# Nanobody edits against the DUF4625 domain-containing protein

The target was the DUF4625 domain-containing protein from Leadbetterella byssophila.

Target sequence: MKKYIIFLFTLVVFAACKDNDPVIPGPQIQDLEVGSKNSKTVQRGKDLHLEAQVVAEAGIEIVRISIHPKSGAEGWTLSREVPELVGKKNGEIHLHLDIPADVTPGLYHVDIEVKDKAGKVAEAESDLTITE

Starting nanobody, numbered sequentially along the chain: QVQLQESGGGLVQAGGSLRLSCAASGSTSSIKYMGWYRQAPGKEREQVAGISSDGRTRYADSVKGRFTISRDNDTVYLQMNSLKPEDTAVYYCAALTIRDDGGYRQTAYWGQGTQVTVSS

Predicted structure:
């Protein structure tokens, strides 16, 4: 066994590798706001306000936003990346997303996914009601 | 889905004590970690204390010996003693879940925060 392998083994504290370590590993999505004043509603044909803070100590690799009908419903979908945040350790999602006037009103689900450059993935989710 | 409700914040004089509570509801059986974070104006949110589902704890160096995290079922508590003006912040409860979708994915849930103000 070479001495640097022994040294590396002793430095792998598993502090980063503790499965039950009481911290949030990887990126964080904070202060998620969906709809004006976090109303979780938007009228079709209007724009949807979406805001969140993203913290990724390893650096942001991907920010993706998805909107889709809740379980089994027909309706409109959206998938949007936020490339402006790539490479940052701290950033804000601040979007106004146009909701087409002809979407099916109803219950939708908003997903935010953040992957950091260490390969860790954090998710946040919210309900959204699209009204007539 | 997990909802978190914080309580127990307020105004206290330096040297005083407060006890924060956070009740989790919803799909709580998947919670692997609960804890407290705080954010002062103009600063990044920082961990204060955490407790894992197996009872292990972690504290920020700035609060060791003064703060104690504990858990009773789906409620976690933060006992804050010997409070200092530097402890003034919004305190957020956090819960971490792991989604079983065949991959390594996690979701952190946050409460809306409770203000703690320590006057000198």
């Amino acid at each position: 066994m070479k001495k640097y392998i022994i040294f590396l083994f002793t430095l792998v504290v598993f502090a980063a590798c503790k499965d039950n370590d009481p911290v949030i590993p990887g990126p964080q999505i904070q202060d998620l706001e969906v709809g004006s004043k976090n109303s979780k509603t938007v009228q079709r044909g209007k724009d949807l306000h979406l805001e969140a803070q993203v913290v990724a100590e390893a650096g942001i690799e991907i920010v993706r936003i998805s909107i889709h009908p809740k379980s089994g419903a027909e309706g409109w979908t959206l998938s949007r990346e936020v490339p402006e945040l790539v490479g940052k350790k701290n950033g804000e999602i601040h979007l106004h997303l146009d909701i087409p006037a002809d979407v099916t009103p109803g219950l939708y689900h908003v997903d935010i996914e953040v992957k950091d450059k260490a390969g860790k993935v954090a998710e946040a989710e919210s309900d959204l009601t699209i009204t007539e | 889905q997990v909802q978190l409700q914080e309580s127990g914040g307020g105004l206290v004089q330096a040297g005083g004590s407060l006890r924060l509570s956070c009740a989790a509801s919803g799909s709580t059986s998947s919670i692997k970690y609960m804890g407290w974070y705080r954010q002062a104006p103009g600063k990044e949110r920082e961990q204060v204390a955490g407790i894992s589902s197996d009872g292990r704890t972690r504290y920020a160096d700035s609060v060791k010996g003064r703060f104690t995290i504990s858990r009773d079922n789906d409620t976690v508590y933060l006992q804050m003693n010997s409070l200092k003006p530097e402890d003034t912040a919004v305190y957020y409860c956090a819960a971490l879940t792991i989604r079983d979708d065949g991959g390594y994915r996690q979701t952190a849930y946050w409460g809306q925060g409770t203000q703690v103000t320590v006057s000198s």

All structures and binding outcomes here were computed rather than measured.

## Arginine 56 to serine, tyrosine 109 to phenylalanine

This mutant carried both edits; predicted binding diminished sharply. In the starting design, binder Arg56 had hydrogen-bonded to the backbone of target Asn20, and binder Tyr109 to target Glu125. The mutant could not be placed reliably, and neither edit could be singled out.

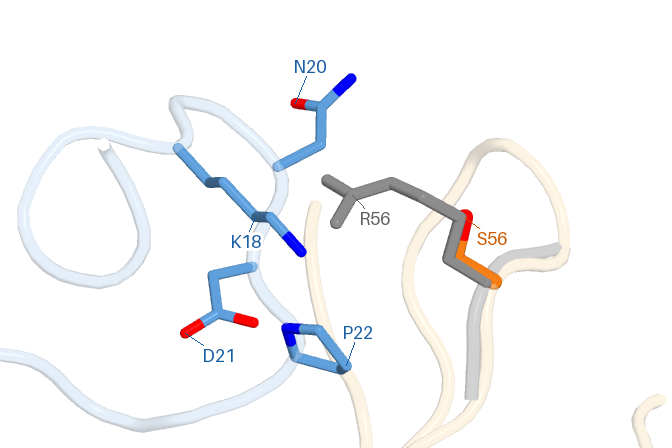
Arginine 56 to serine, overlaid on the earlier pose, with the old side chain gray, the new one orange and target residues, including Asn20 and Asp21, blue. Each close-up shows one of several predicted models, with close polar atoms joined by dashes; the text goes by what most predictions agree on, which may be fewer bonds.

## Arginine 58 to isoleucine

Honestly, this mutant looked like a large step backward in the predictions. Binder Arg58, in CDR2, had formed a salt bridge with target Asp21 and rested against Pro22. Isoleucine gave no dependable binding arrangement, perhaps because it lacks arginine's reach and charge.

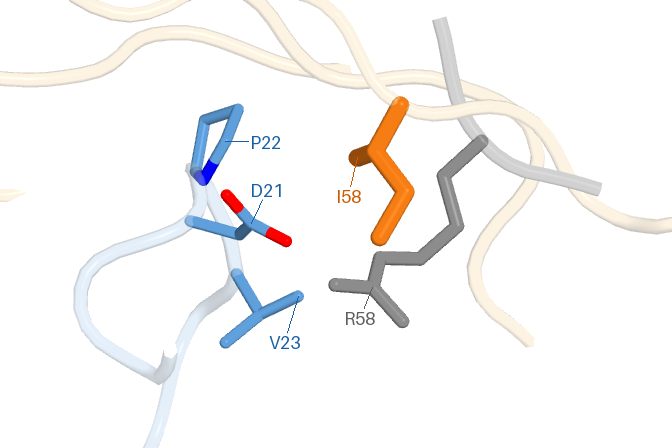
Arginine 58 to isoleucine, beside target Asp21, Pro22 and Val23.

## Glutamine 106 to asparagine

All told, this mutant was predicted to bind far more weakly. Binder Gln106, in CDR3, had hydrogen-bonded to the backbone of target Pro25 and paired backbones with Glu123. Asparagine left the placement uncertain. It has the same amide on a shorter stem, which suggested that length mattered.

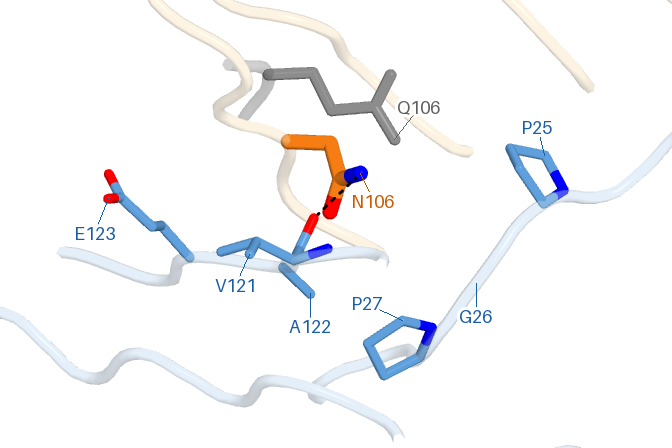
Glutamine 106 to asparagine, with target Pro25, Gly26 and Glu123.

## Glycine 50 to methionine, leucine 96 to phenylalanine

After these edits, the binder was expected to hold on more loosely than the current lead, still the starting design. Binder Gly50 had only grazed target Pro22, and binder Leu96 the stretch from Val23 to Pro25. Added bulk may have crowded that target loop, but no reliable model emerged to show it.

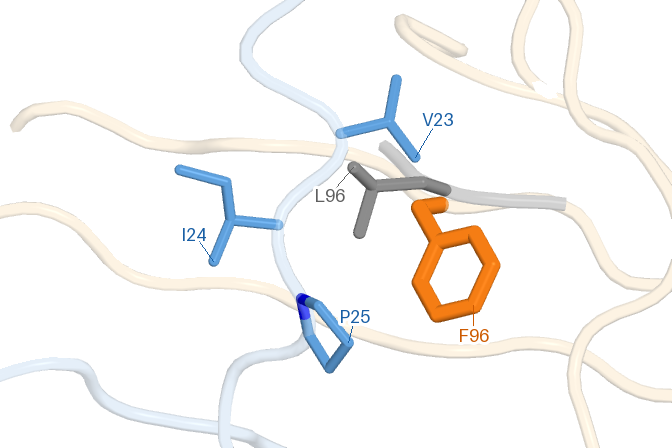
Leucine 96 to phenylalanine, near target Val23, Ile24 and Pro25.

## Arginine 56 to lysine, alanine 108 to valine

This mutant changed CDR2 and CDR3; predicted binding was enhanced. Binder Lys56 traded arginine's contacts with target Asn20 for a salt bridge to Asp21 and packing against Pro22. Binder Val108 settled against target Ile24, which alanine had only brushed. Charge pairing, fuller hydrophobic contact or both may have outweighed the loss of the bond from binder Tyr109 to target Glu125. Both edits were carried forward.

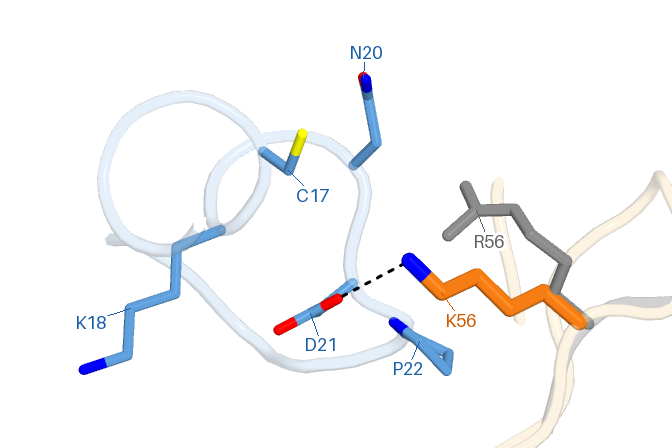
Arginine 56 to lysine, with target Asn20, Asp21 and Pro22.

## Isoleucine 51 to threonine, arginine 105 to glutamate

In the predictions, this mutant looked like a major setback. Binder Arg105 had formed salt bridges with target Glu113 and Glu123, while binder Ile51 scarcely reached target Pro22. No trustworthy complex resulted. Repulsion between glutamates was a plausible cause, though neither edit was tested alone.

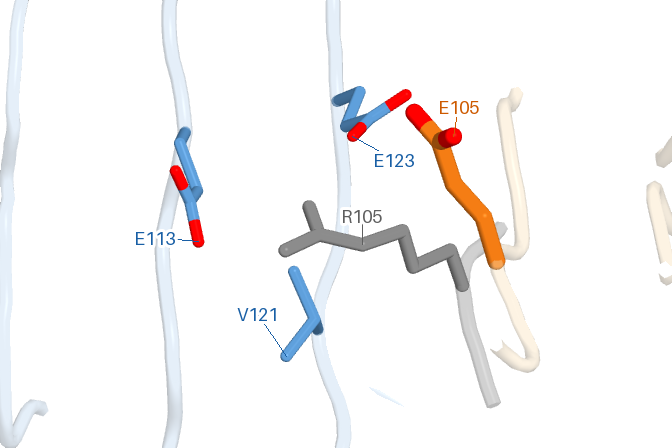
Arginine 105 to glutamate, overlaid on the earlier pose beside target Glu113, Val121 and Glu123.

## Tyrosine 33 to serine

Overall, this mutant was computed to bind more weakly. Binder Tyr33, in CDR1, had lain against target Pro22 and Ile24; serine instead hydrogen-bonded to the backbone of Val23. Binder Tyr37 and Gln47 also gained contacts with Val23, but Gln47 lost its bond to target Pro22, and binder Lys56 lost its salt bridge and packing. The ring probably helped position this loop.

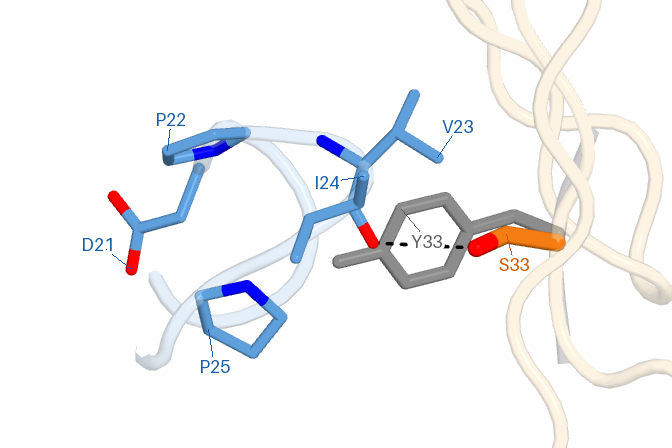
Tyrosine 33 to serine, along target Asp21 through Pro25.

## Serine 52 to glycine, threonine 107 to asparagine

After these edits, the binder was predicted to hold on about as tightly as the current lead. Binder position 52 stayed marginal to target Pro22. Binder Asn107 gained packing and a hydrogen bond to the backbone of target Glu123, which threonine had only skimmed. The added contacts brought no net gain, and neither edit was kept.

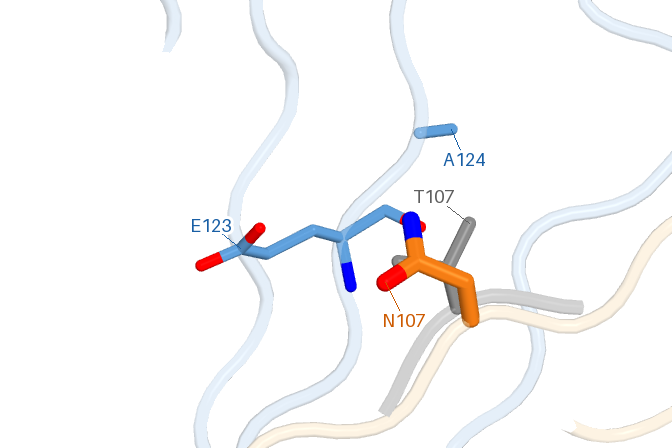
Threonine 107 to asparagine, next to target Glu123 and Ala124.

## Glutamine 106 to isoleucine, tyrosine 109 to asparagine

This mutant altered CDR3 twice; predicted binding fell steeply. In the current lead, binder Gln106 hydrogen-bonded to the backbone of target Gly26 and Pro27 and paired backbones with Val121 and Glu123. Binder Tyr109 hardly met target Glu125. The mutant's position was unresolved, possibly because isoleucine's side chain cannot hydrogen-bond, although the other edit may have contributed.

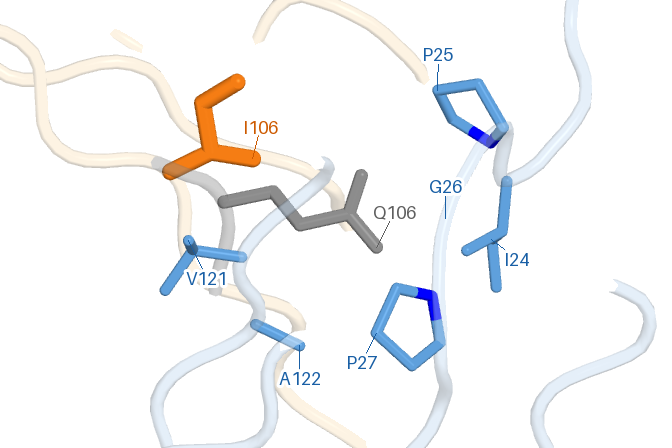
Glutamine 106 to isoleucine, overlaid on the earlier pose near target Gly26, Pro27 and Val121.

## Threonine 57 to leucine, isoleucine 98 to valine

Honestly, this mutant looked like an improvement in the modelling. Binder Leu57, like threonine, only grazed target Pro22, and binder position 98 had no consistent contact before or after. Binder Asp54 gained a hydrogen bond to target Asn20, but the edited residues' own contacts did not explain the result. Both edits joined the current lead.

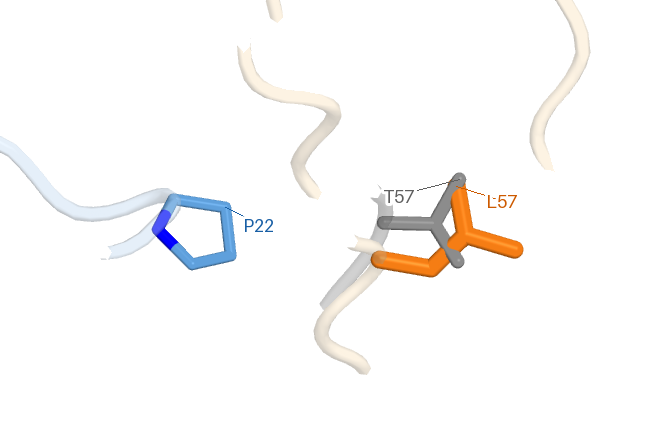
Threonine 57 to leucine, near target Pro22.

## Tyrosine 33 to arginine

All told, this mutant was expected to bind much more weakly. Binder Tyr33 had covered target Pro22, Val23 and Ile24, and arginine yielded no convincing placement. A flexible, charged side chain probably suited this nonpolar stretch poorly. As with serine, the result pointed to the value of the ring.

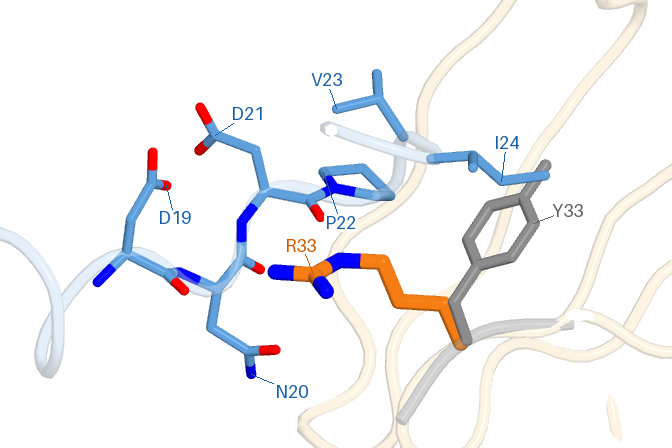
Tyrosine 33 to arginine, overlaid on the earlier pose along target Asp19 through Ile24.

## Arginine 58 to asparagine, arginine 105 to phenylalanine

After these edits, the modelled binder held on far more loosely than the current lead. Binder Arg58 had by now been lying against target Pro22 and Val23 without its salt bridge; asparagine kept only Pro22. Binder Phe105 retained packing with target Val121 and Glu123 but lost the salt bridges to Glu113 and Glu123. Binder Asp54 also lost its bond to target Asn20. Positive charge at 105 again seemed important, though it was not isolated.

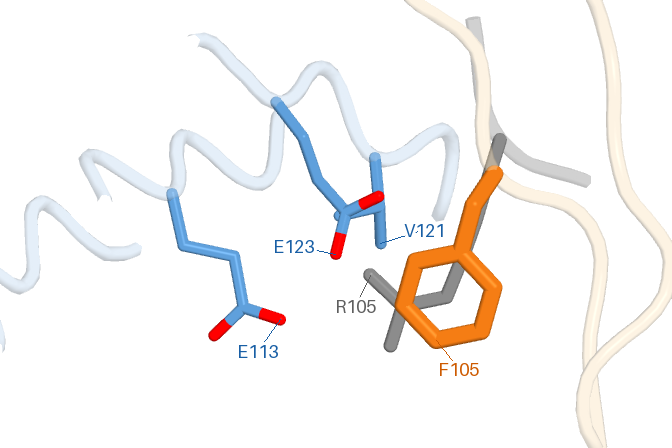
Arginine 105 to phenylalanine, with target Glu113, Val121 and Glu123.

## Aspartate 54 to serine

This mutant made a single CDR2 edit; predicted binding diminished. Binder Asp54 had hydrogen-bonded to target Asn20, whereas serine made no lasting contact, perhaps being too short. Binder Gln106 also lost its hold on target Gly26, suggesting that the effect spread beyond CDR2.

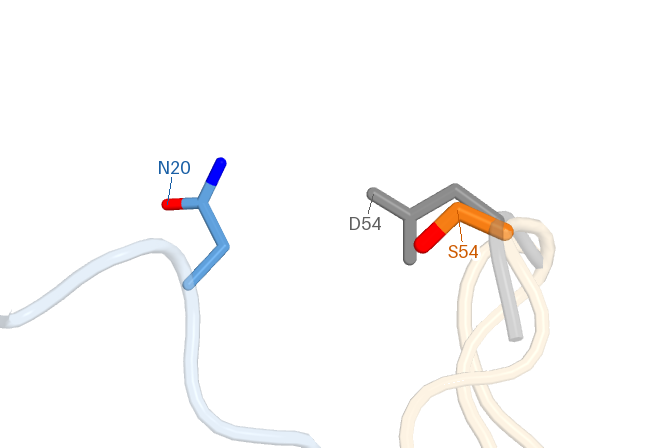
Aspartate 54 to serine, beside target Asn20.

## Aspartate 100 to tyrosine

By prediction, this mutant looked like a step forward. Binder Asp100, in CDR3, had made no stable contact, and tyrosine only brushed target Asp19. So light a contact explained little, though removing a negative charge near an acidic stretch may have helped. The edit was carried forward.

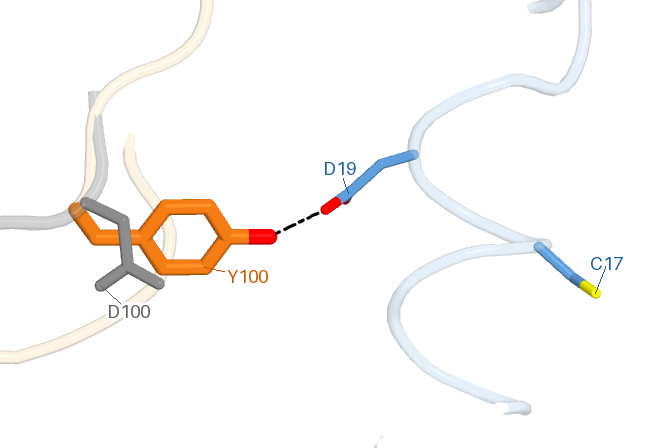
Aspartate 100 to tyrosine, near target Cys17 and Asp19.

## Leucine 57 to tyrosine, leucine 96 to valine

On balance, this mutant was predicted to bind more weakly. Binder Tyr57 skimmed target Asp21 as well as the Pro22 that leucine had grazed. Binder Val96 leaned on target Ile24, replacing faint contacts with Val23 and Pro25. These contacts did not account for the decline.

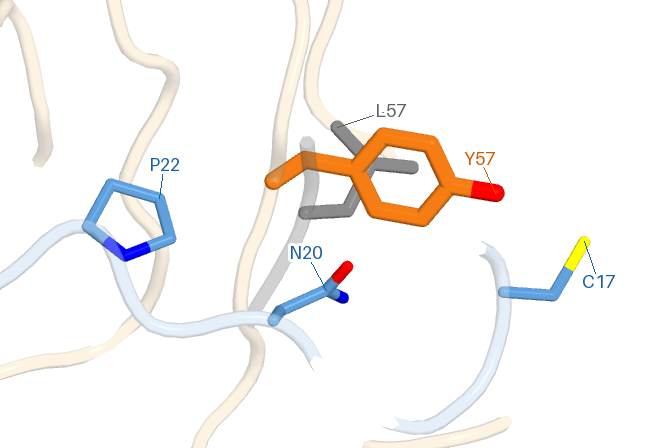
Leucine 57 to tyrosine, with target Cys17, Asn20 and Pro22.

## Tyrosine 104 to tryptophan

After this edit, the binder was expected to hold on far more loosely than the current lead. Binder Tyr104 had rested against target Lys120 and paired backbones with Val121. With tryptophan the complex could not be modelled reliably; the larger ring may have disturbed that pairing.

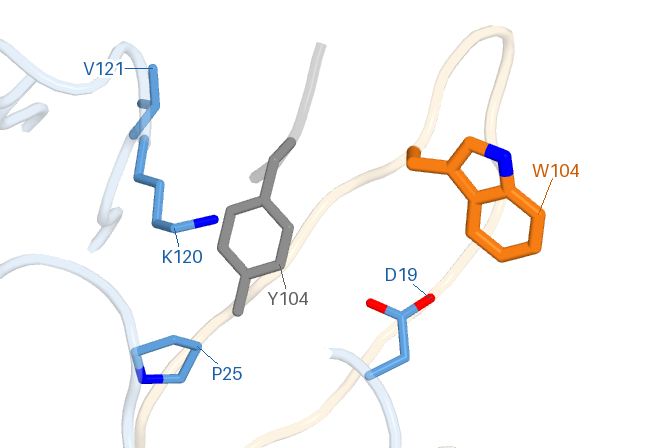
Tyrosine 104 to tryptophan, overlaid on the earlier pose near target Lys120 and Val121.

## The edits carried forward

The best design combined arginine 56 to lysine, threonine 57 to leucine, isoleucine 98 to valine, aspartate 100 to tyrosine and alanine 108 to valine. It was predicted to bind far better than the start, with a confidently modelled interface.

Final sequence: QVQLQESGGGLVQAGGSLRLSCAASGSTSSIKYMGWYRQAPGKEREQVAGISSDGKLRYADSVKGRFTISRDNDTVYLQMNSLKPEDTAVYYCAALTVRYDGGYRQTVYWGQGTQVTVSS

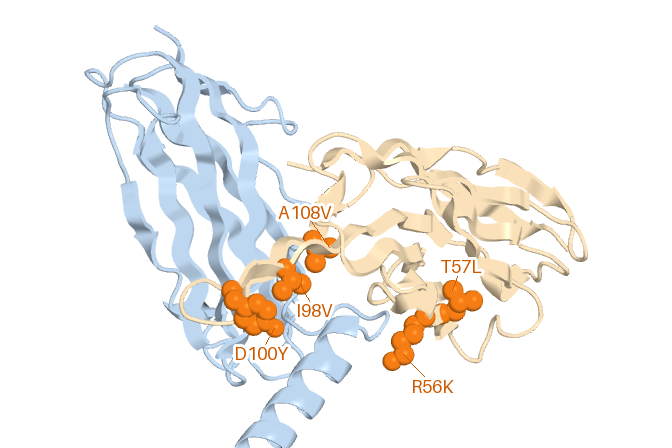
The whole final complex, with the target pale blue, the binder pale orange and side chains that differ from the start as orange spheres.

## What this target wants from a binder

Along the target's Asn20 to Ile24 stretch, the predictions favored binder Tyr33 over the nonpolar residues, Asp54 bonding to Asn20 and a long arginine at 58. Binder Lys56, facing target Asp21, and Val108, against target Ile24, were favored as a pair.

At the target's Lys120 to Glu123 strand, they favored backbone pairing through binder Tyr104 and Gln106, with glutamine also reaching target Gly26 and Pro27. Positive charge appeared to suit the nearby glutamates: binder Arg105 met target Glu113 and Glu123, and binder Arg99 also met Glu123. Arg99 went untested, as did the framework contacts from binder Gln1, Tyr37, Glu44, Arg45, Gln47 and Trp110.

The predictions argued against a small or positively charged residue at 33, shorter side chains at 54, 58 or 106, a larger ring at 104 and, on evidence from paired edits only, loss of positive charge at 105.